# Tuning a nanobody against Ureaplasma protein UU142

The target is the UPF0122 protein UU142 from Ureaplasma.

Target sequence: MLNKNKRWYLIALYDIYQGLLTTKQCEYFNLHYFKDLSFSEIAELKEISKSAISDCLNKVCDQLLKYEQALLIYEKNKKRNDLYTLINDSELVKKLKDI

Starting nanobody, numbered sequentially along the chain: EVQLLESGGGEVQPGGSLRLSCAASGFTILPLYMSWYRQAPGKQREWVSTILLYGSTDYAESVKGRFTISRDNAKNTLYLQMSSLRAEDTAVYYCAAYTYYGDDDDDDDDGLKDYWGQGTLVTVKP

Computed backbone of the complex, before any changes:
């Protein structure tokens, strides 16, 4: 099993699965990944240790990977998008993307 | 060649509204997420808002409830609807797009590449 912790992949999974995370987990993810705060900056802002931030974000990343391993939403979306390139009916493709 | 072109800036009275657009072209895959930043004269660039590919959004506290980010994936265009504008919103607004490039085998930077527009000026009269 290849464990891939690439930033782009984690962001893609977060986009799909963030509703399964707690509000605090989402807040920390947003601060680090989208607002570009370092662990030190988040630790000062939230008045907790750097190790607590690291532990929380590692658990978030592990949860995202675990959800995708079970649900395969990202992989199925990717396969569907590949198939859409074979369809010459743009209105049908729009309808399929809404499902 | 990847290009981001912002438009929709201009002068507006306090309390007014503007809609910014950012037309993205040259991407082989849709950007994973897109953002608006702004830079007021003499200040550092600040993050305004981000929207992810499936529509999740986040906003800077200073603009929550007044600005709405959206994207049209079919047109690959990013929007920022600004309302209840204030003098402190005066800035050059920049569009940024972030996409996956899978050809980097030594991953210090997570395989993301960022692209930036040249900006559009918004002036809210005092």
């Amino acid at each position: 099993m290849l464990n891939k912790n690439k930033r782009w992949y984690l962001i893609a999974l977060y986009d799909i699965y963030q509703g399964l995370l707690t509000t605090k987990q989402c807040e920390y993810f947003n601060l680090h990944y989208f607002k570009d705060l370092s662990f030190s900056e988040i630790a000062e802002l939230k008045e907790i240790s750097k190790s607590a931030i690291s532990d929380c974000l590692n658990k978030v990343c592990d949860q995202l990977l675990k959800y995708e391993q079970a649900l395969l939403i990202y992989e199925k979306n990717k396969k569907r998008n590949d198939l859409y390139t074979l369809i010459n009916d743009s209105e049908l493709v729009k309808k399929l993307k809404d499902i | 060649e990847v290009q981001l072109l912002e438009s929709g800036g201009g002068e507006v009275q306090p309390g007014g509204s503007l809609r910014l657009s950012c037309a993205a072209s040259g991407f082989t895959i849709l950007p994973l997420y897109m953002s608006w930043y702004r830079q007021a004269p003499g200040k550092q660039r600040e993050w305004v808002s981000t929207i992810l590919l499936y529509g999740s959004t986040d906003y800077a506290e200073s603009v929550k409830g007044r600005f709405t980010i959206s994207r049209d994936n079919a047109k690959n265009t990013l929007y920022l609807q600004m309302s209840s504008l204030r003098a402190e919103d005066t800035a050059v607004y920049y569009c940024a797009a972030y996409t996956y490039y899978g050809d980097d085998d030594d991953d210090d930077d997570d395989g993301l590449k960022d692209y930036w527009g040249q900006g559009t000026l918004v002036t809210v009269k005092p």

All structures and effects on binding described here are computed predictions, not laboratory measurements.

1. Q: What happens when Y54G removes an aromatic side chain from the binder's CDR2 loop? A: The mutation is predicted to weaken binding, so the starting design remains the running best. There, binder Tyr54 lies against target Asp15 and Ile16, hydrogen bonds to target Asn77, and uses its backbone for another hydrogen bond to Asp15. The variant cannot be placed reliably, so its contacts are unknown. Glycine offers no side chain and makes a loop more flexible, either of which could be costly here.

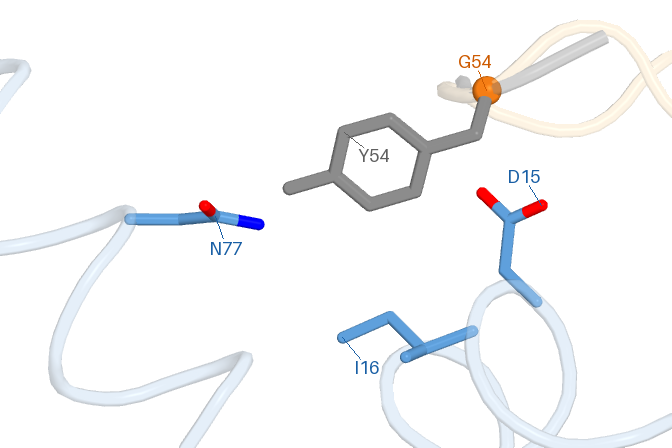
Y54G is overlaid on the earlier pose, with the old side chain in gray, the new residue in orange, and target Asp15, Ile16 and Asn77 in blue. Only one of the repeated predictions is pictured each time, with dashes for its possible hydrogen bonds; some don't hold up in repeat predictions, and the text doesn't count them.

2. Q: How do L52M and Y54F, both in CDR2, fare together? A: The calculation disfavors the pair. Binder Leu52 rests against target Asp15 and Phe34, and methionine trades its branched shape for a longer, more flexible chain. Phenylalanine keeps the ring of binder Tyr54 but lacks the hydroxyl that probably bonds to target Asn77. With no dependable model of the new complex, either change could be responsible.

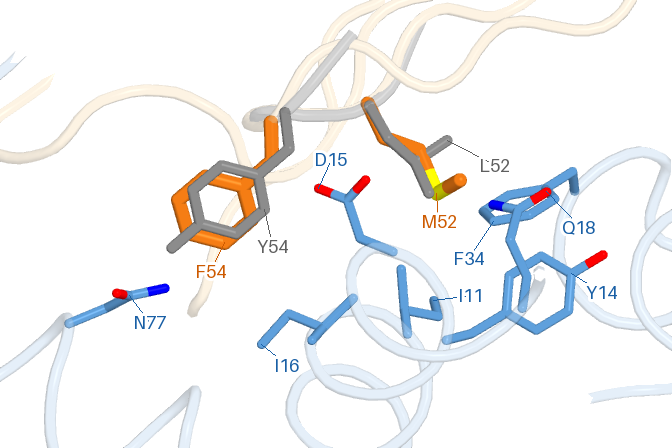
L52M and Y54F are shown with target residues including Asp15, Ile16, Phe34 and Asn77.

3. Q: What does L112Y do in CDR3? A: This variant is predicted to bind more weakly. Binder Leu112 sits against Arg7 and Trp8 on a target helix. Tyrosine is larger and flatter, and it may fit poorly within CDR3 as the loop stands in this design, although the variant's placement is too uncertain to show this.

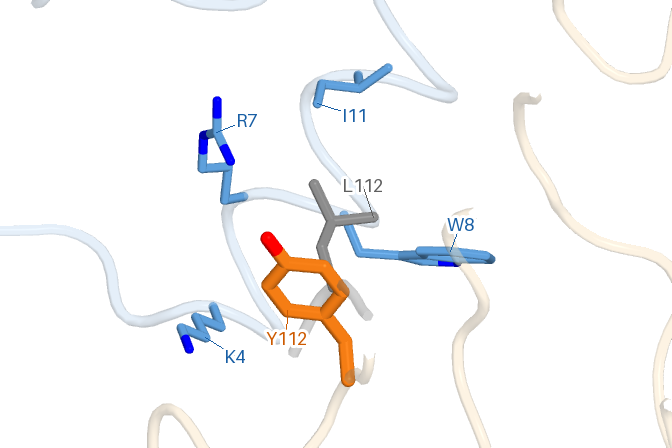
L112Y appears beside target Lys4, Arg7, Trp8 and Ile11.

4. Q: What is the effect of L53V, which shortens a CDR2 side chain? A: It is computed to be unfavorable. Binder Leu53 meets the target through a backbone hydrogen bond to Asp15, which valine could in principle also make, so the contact alone does not explain the result. Valine branches closer to the backbone and might alter the turn, but no trustworthy pose emerges to check that.

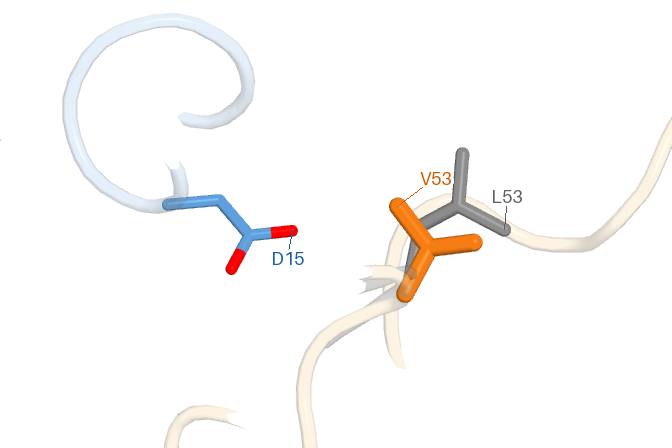
L53V is shown with target Asp15.

5. Q: Suppose Y54H in CDR2 is combined with D110Y in CDR3. What follows? A: The combination is predicted to weaken binding, and the binder's position becomes uncertain. Histidine puts a smaller, more polar ring where binder Tyr54 meets target Asp15, Ile16 and Asn77. Tyrosine removes the negative charge that lets binder Asp110 form a salt bridge with target Arg7. This variant cannot separate the two effects.

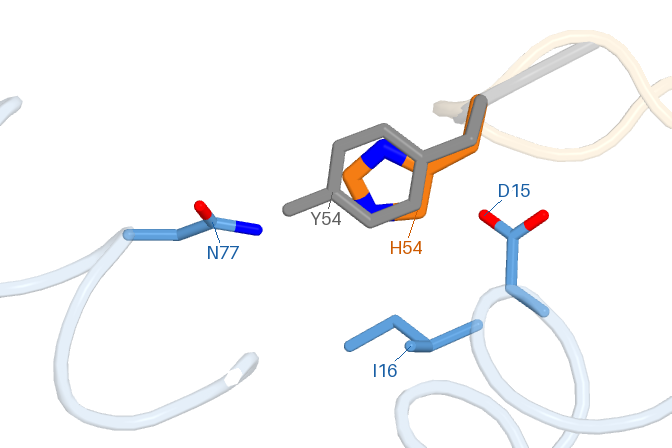
Y54H is superimposed on the earlier pose near target Asp15, Ile16 and Asn77.

6. Q: What comes of removing two hydroxyl groups, through Y33F in CDR1 and Y54F in CDR2? A: The variant is disfavored by the calculation. Binder Tyr33 nestles against target Ile11 and Phe34, while binder Tyr54 hydrogen bonds to target Asn77. Both rings survive, so a lost polar interaction is a reasonable guess. The new contacts are unresolved, however, and neither mutation is tested alone.

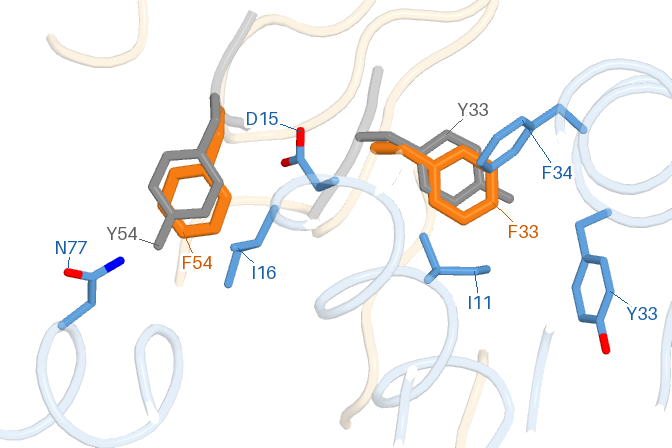
Y33F and Y54F are drawn with target residues including Ile11, Asp15, Phe34 and Asn77.

7. Q: How does the design respond to L32T in CDR1 with Y100L in CDR3? A: It is predicted to bind more weakly. Binder Leu32 covers a hydrophobic patch made of target Trp8, Ile11 and Ala12, and binder Tyr100 also leans on Trp8. Both replacements are smaller, and threonine is more polar, so they may cover the tryptophan less well. The model gives no firm arrangement for the variant.

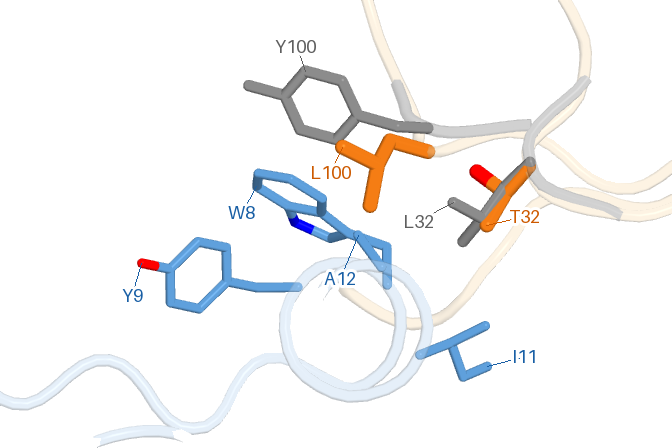
L32T and Y100L are laid over the earlier pose beside target Trp8, Tyr9, Ile11 and Ala12.

8. Q: What if L52F places an aromatic ring in CDR2? A: The mutation is computed to be unfavorable, and no convincing binding mode is found. Phenylalanine is hydrophobic like binder Leu52, but bulkier and more rigid. The space beside target Asp15 and Phe34 may suit the shape of leucine in particular, a reading that also fits variant 2.

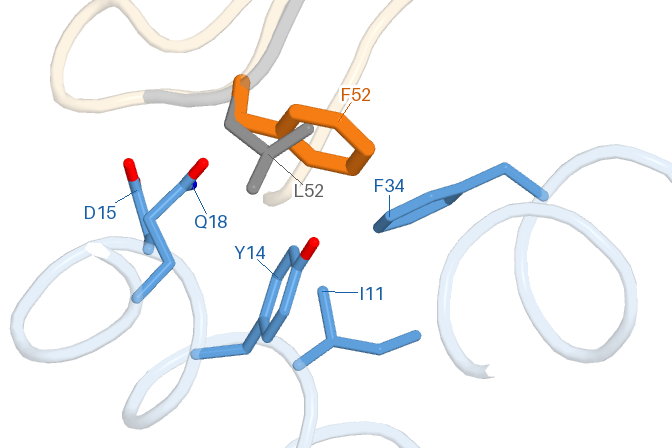
L52F is overlaid on the earlier pose among target Ile11, Tyr14, Asp15, Gln18 and Phe34.

9. Q: What does I29F do in CDR1? A: Predicted binding is about the same, and the mutation is not carried forward. Neither isoleucine nor phenylalanine at binder position 29 keeps a lasting contact with the target, which probably explains why the added bulk matters so little.

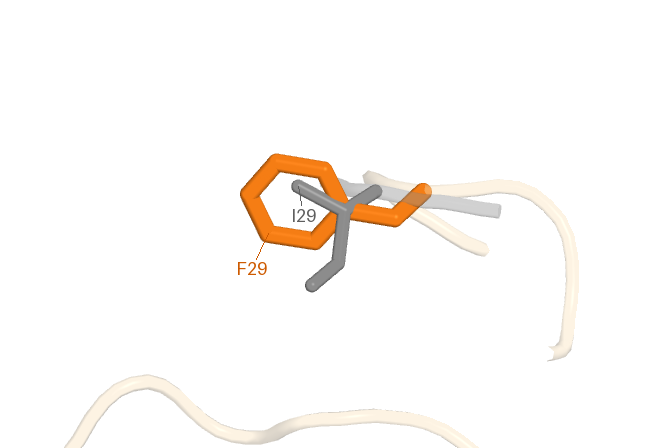
I29F is shown with no target residue near enough to draw.

10. Q: How do D58Y in CDR2 and D114P in CDR3 work out? A: Together they are predicted to weaken binding, leaving the complex poorly defined. Binder Asp58 hydrogen bonds to target Asn30, a link that the much longer tyrosine may be unable to reproduce. Binder Asp114 has no persistent target contact, but proline restricts the backbone and could reshape CDR3. Either or both may contribute.

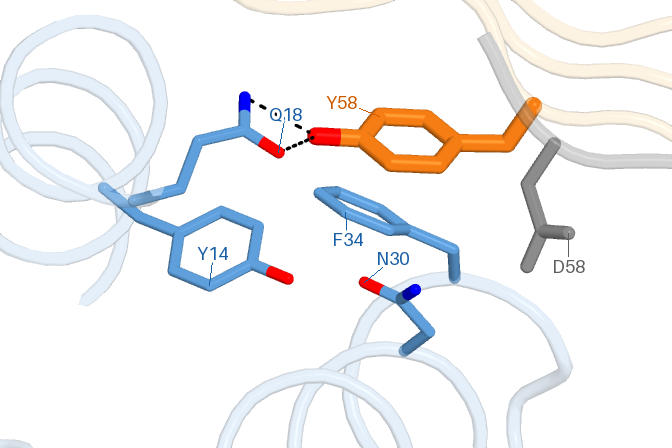
D58Y appears with target Tyr14, Gln18, Asn30 and Phe34.

11. Q: What is the result of L32M in CDR1 plus G111A in CDR3? A: The calculation disfavors this variant and cannot settle on its placement. Methionine may match target Trp8, Ile11 and Ala12 less closely than binder Leu32 does. Binder Gly111 only grazes target Trp8, but an added methyl group could crowd the loop or limit how it bends.

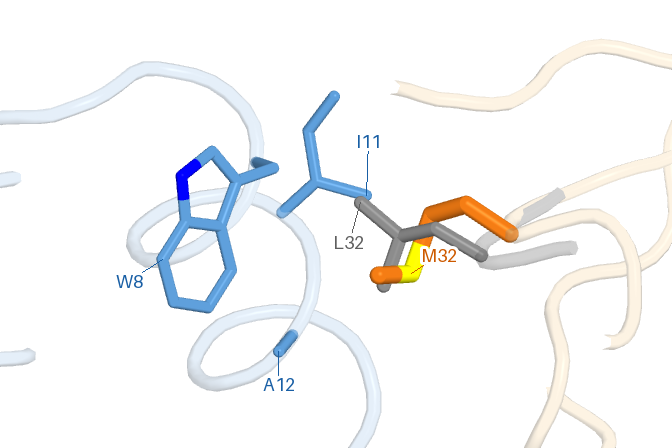
L32M is shown next to target Trp8, Ile11 and Ala12.

12. Q: What does the CDR3 mutation D110Y do by itself? A: It is computed to be unfavorable. Binder Asp110 both touches target Arg7 and pairs with its positive charge, and a neutral tyrosine cannot form that salt bridge. Although the new geometry is uncertain, the result suggests that a small acidic residue suits this spot, and that D110Y may have contributed to the outcome of variant 5.

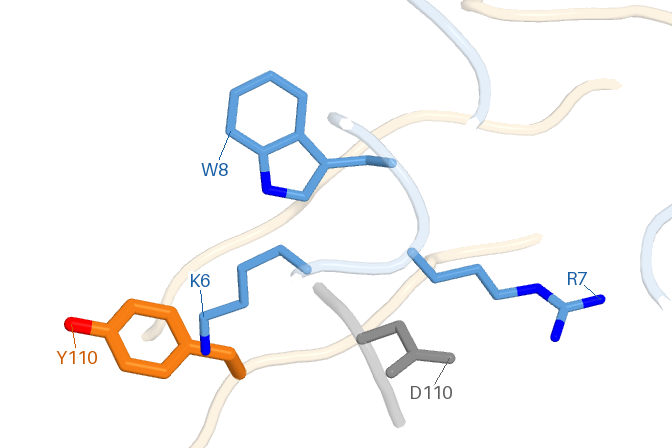
D110Y is superimposed on the earlier pose by target Lys6, Arg7 and Trp8.

13. Q: Where do L52K and Y54I, both in CDR2, leave the design? A: The variant is predicted to bind more weakly, with no reliable docked arrangement. Lysine at binder position 52 might seem a partner for target Asp15, but it also brings a charge to where leucine meets the nonpolar ring of target Phe34. Isoleucine at binder position 54 has no side-chain group to hydrogen bond with target Asn77. Both are plausible costs.

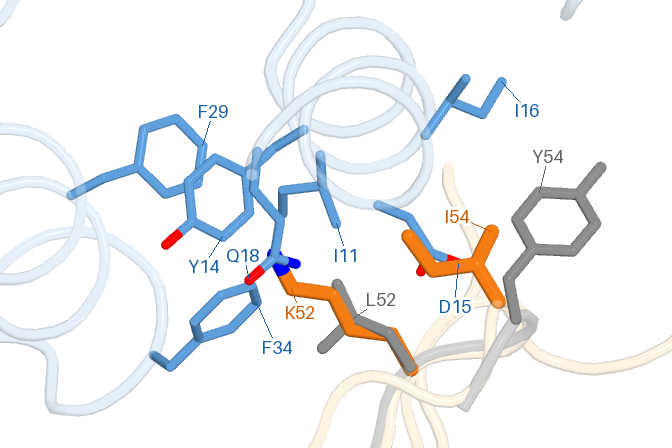
L52K and Y54I are laid over the earlier pose with target residues including Tyr14, Asp15, Ile16 and Phe34.

14. Q: What happens when Y100W and G111W put two tryptophans into CDR3? A: The pair is predicted to weaken binding. Binder Tyr100 rests on target Trp8, which binder Gly111 only brushes. Larger rings could bury more of that residue, but they need room, and replacing glycine also restricts the backbone. Crowding is only an inference, since the variant's contacts cannot be assigned.

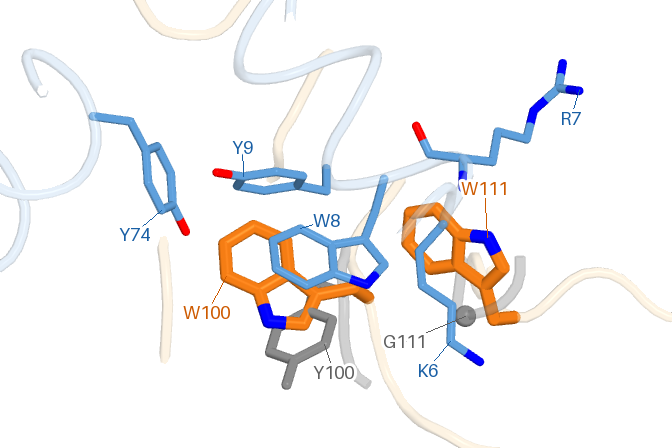
Y100W and G111W are overlaid on the earlier pose near target residues including Arg7, Trp8 and Tyr9.

15. Q: How does Y54G in CDR2 fare alongside D114R in CDR3? A: This variant is predicted to bind more tightly, and it becomes the running best with both mutations. Where binder Asp114 had no stable partner on the target, Arg114 forms a salt bridge with target Asp36. Binder Gly54 gives up the tyrosine's packing and its bond to target Asn77 but keeps the backbone hydrogen bond to target Asp15. Nearby, binder Leu52 gains contact with target Tyr14, while binder Leu53 loses its backbone bond to Asp15. Since Y54G alone is disfavored in variant 1, D114R makes the difference, probably through the new charge pair. Whether glycine itself helps once the arginine is present is untested.

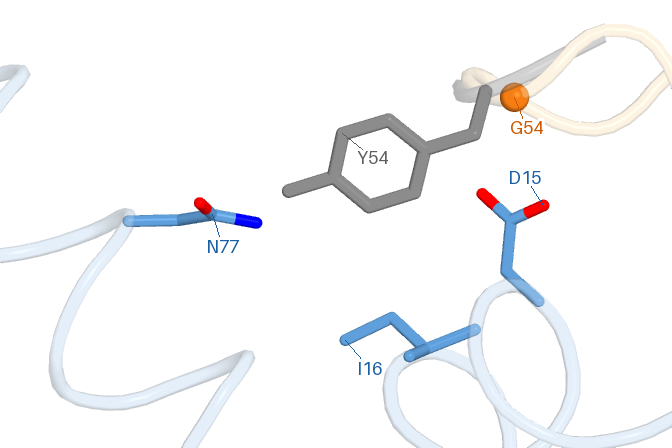
Y54G is shown with target Asp15, Ile16 and Asn77.

16. Q: What do T99V and L112Y, both in CDR3, do to this running best? A: They are predicted to strengthen binding, and both are carried forward. Binder position 99 makes no sustained target contact before or after. Binder Tyr112 lies against target Trp8, whereas leucine touched both Arg7 and Trp8. Elsewhere, binder Tyr98 comes to rest on target Trp8 and Ile11, and the binder's framework Tyr37 hydrogen bonds to the backbone of target Phe34. In exchange, binder Tyr100 and Asp110 lose their packing against target Trp8 and Arg7, respectively. CDR3 appears to settle differently. L112Y alone is disfavored in variant 3, so the gain may depend on Val99, on the mutations from variant 15, or on both.

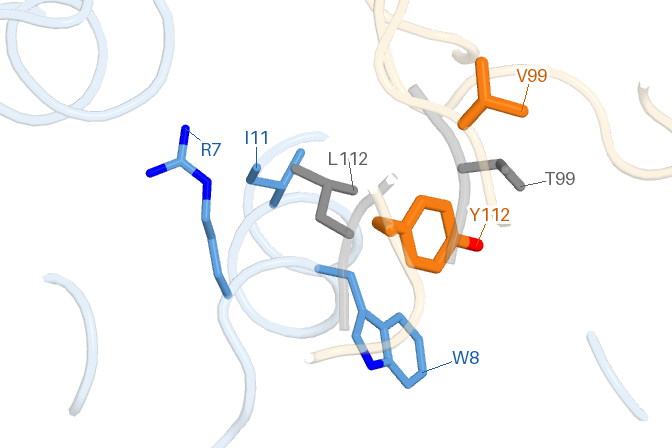
T99V and L112Y are drawn with target Arg7, Trp8 and Ile11.

17. Q: What is the effect of Y101D, which adds a negative charge to CDR3? A: The calculation favors it, and it joins the running best. Neither residue at binder position 101 holds a contact with the target, so the effect seems indirect. Binder Tyr98 and Asp109 now touch target Arg7, and Asp109 also hydrogen bonds to that residue's backbone, while binder Asp110 loses a bond to the backbone of target Trp8. The aspartate may shift the loop or complement this positively charged stretch of the target, but the contacts do not establish the cause.

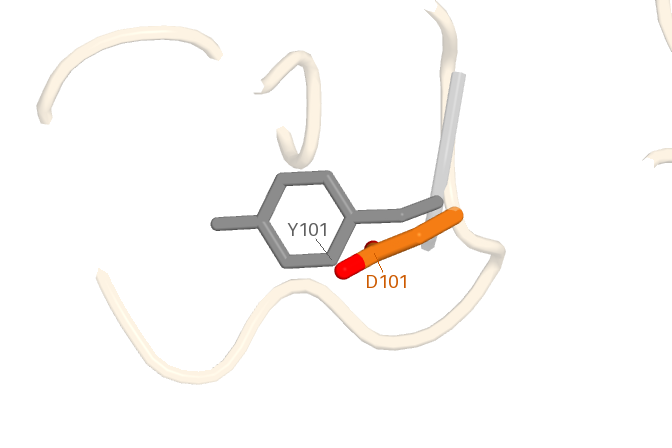
Y101D is shown with no target residue within drawing distance.

18. Q: What does Y98I do in CDR3? A: It is predicted to weaken binding greatly, and the running best is unchanged. Binder Tyr98 spans target Arg7, Trp8 and Ile11. A broad aromatic ring suits such a mix of flat and aliphatic side chains, and the shorter, branched isoleucine probably cannot reach across them. The variant can no longer be positioned on the target with confidence.

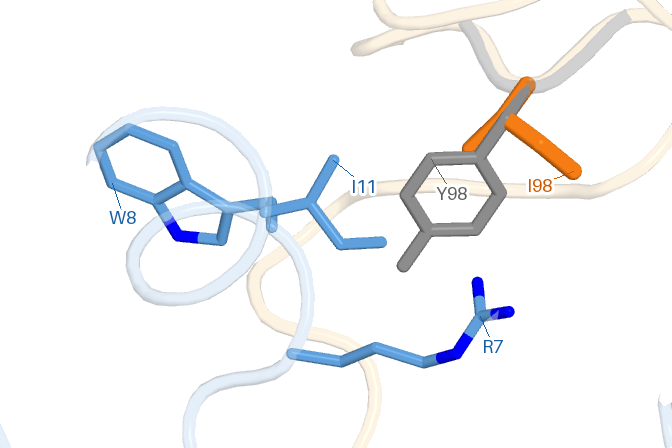
Y98I is superimposed on the earlier pose beside target Arg7, Trp8 and Ile11.

The best design overall is variant 17, which carries Y54G, T99V, Y101D, L112Y and D114R. The calculation favors it over the start by a wide margin, though its modelled interface is only moderately confident.

Final sequence: EVQLLESGGGEVQPGGSLRLSCAASGFTILPLYMSWYRQAPGKQREWVSTILLGGSTDYAESVKGRFTISRDNAKNTLYLQMSSLRAEDTAVYYCAAYVYDGDDDDDDDDGYKRYWGQGTLVTVKP

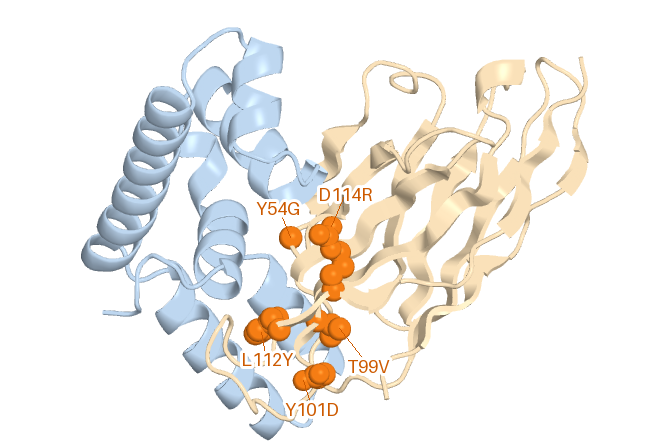
The whole final complex is shown with the target in pale blue, the binder in pale orange, and the side chains that differ from the start as orange spheres.

The predictions favor a binder that covers the target's helical patch of Trp8, Ile11 and Ala12 with hydrophobic and aromatic side chains, here binder Leu32, Tyr33, Tyr98 and Tyr112. The evidence is strongest for the tyrosine at position 98. Target Phe34 offers a second packing site, met by binder Tyr33, Thr50 and Leu52, with the binder's framework Trp47 against neighboring target Lys35.

Around these patches, the predictions favor complementary charges and hydrogen bonds. Binder Asp109 and Asp110 face the target stretch from Lys6 to Trp8, with Asp110 paired to Lys6 in the final model. Binder Arg114 pairs with target Asp36, despite lying near the like charge of target Arg7. Binder Tyr37 bonds to target Asp36 and the Phe34 backbone, while the binder's Gly54 backbone, Ser56 and Asp58 bond to target Asp15, Gln18 and Asn30, respectively.

On the binder, the calculations argue against swapping the ring at position 98 for isoleucine, enlarging Leu52 to phenylalanine, shortening Leu53 to valine, or replacing acidic Asp110 with tyrosine. Every variant that changes Leu32 is also disfavored, though each carries a second mutation. Such advice depends on context: Y54G and L112Y are each computed to be unfavorable alone in the starting design, yet both belong to the design predicted to bind most tightly.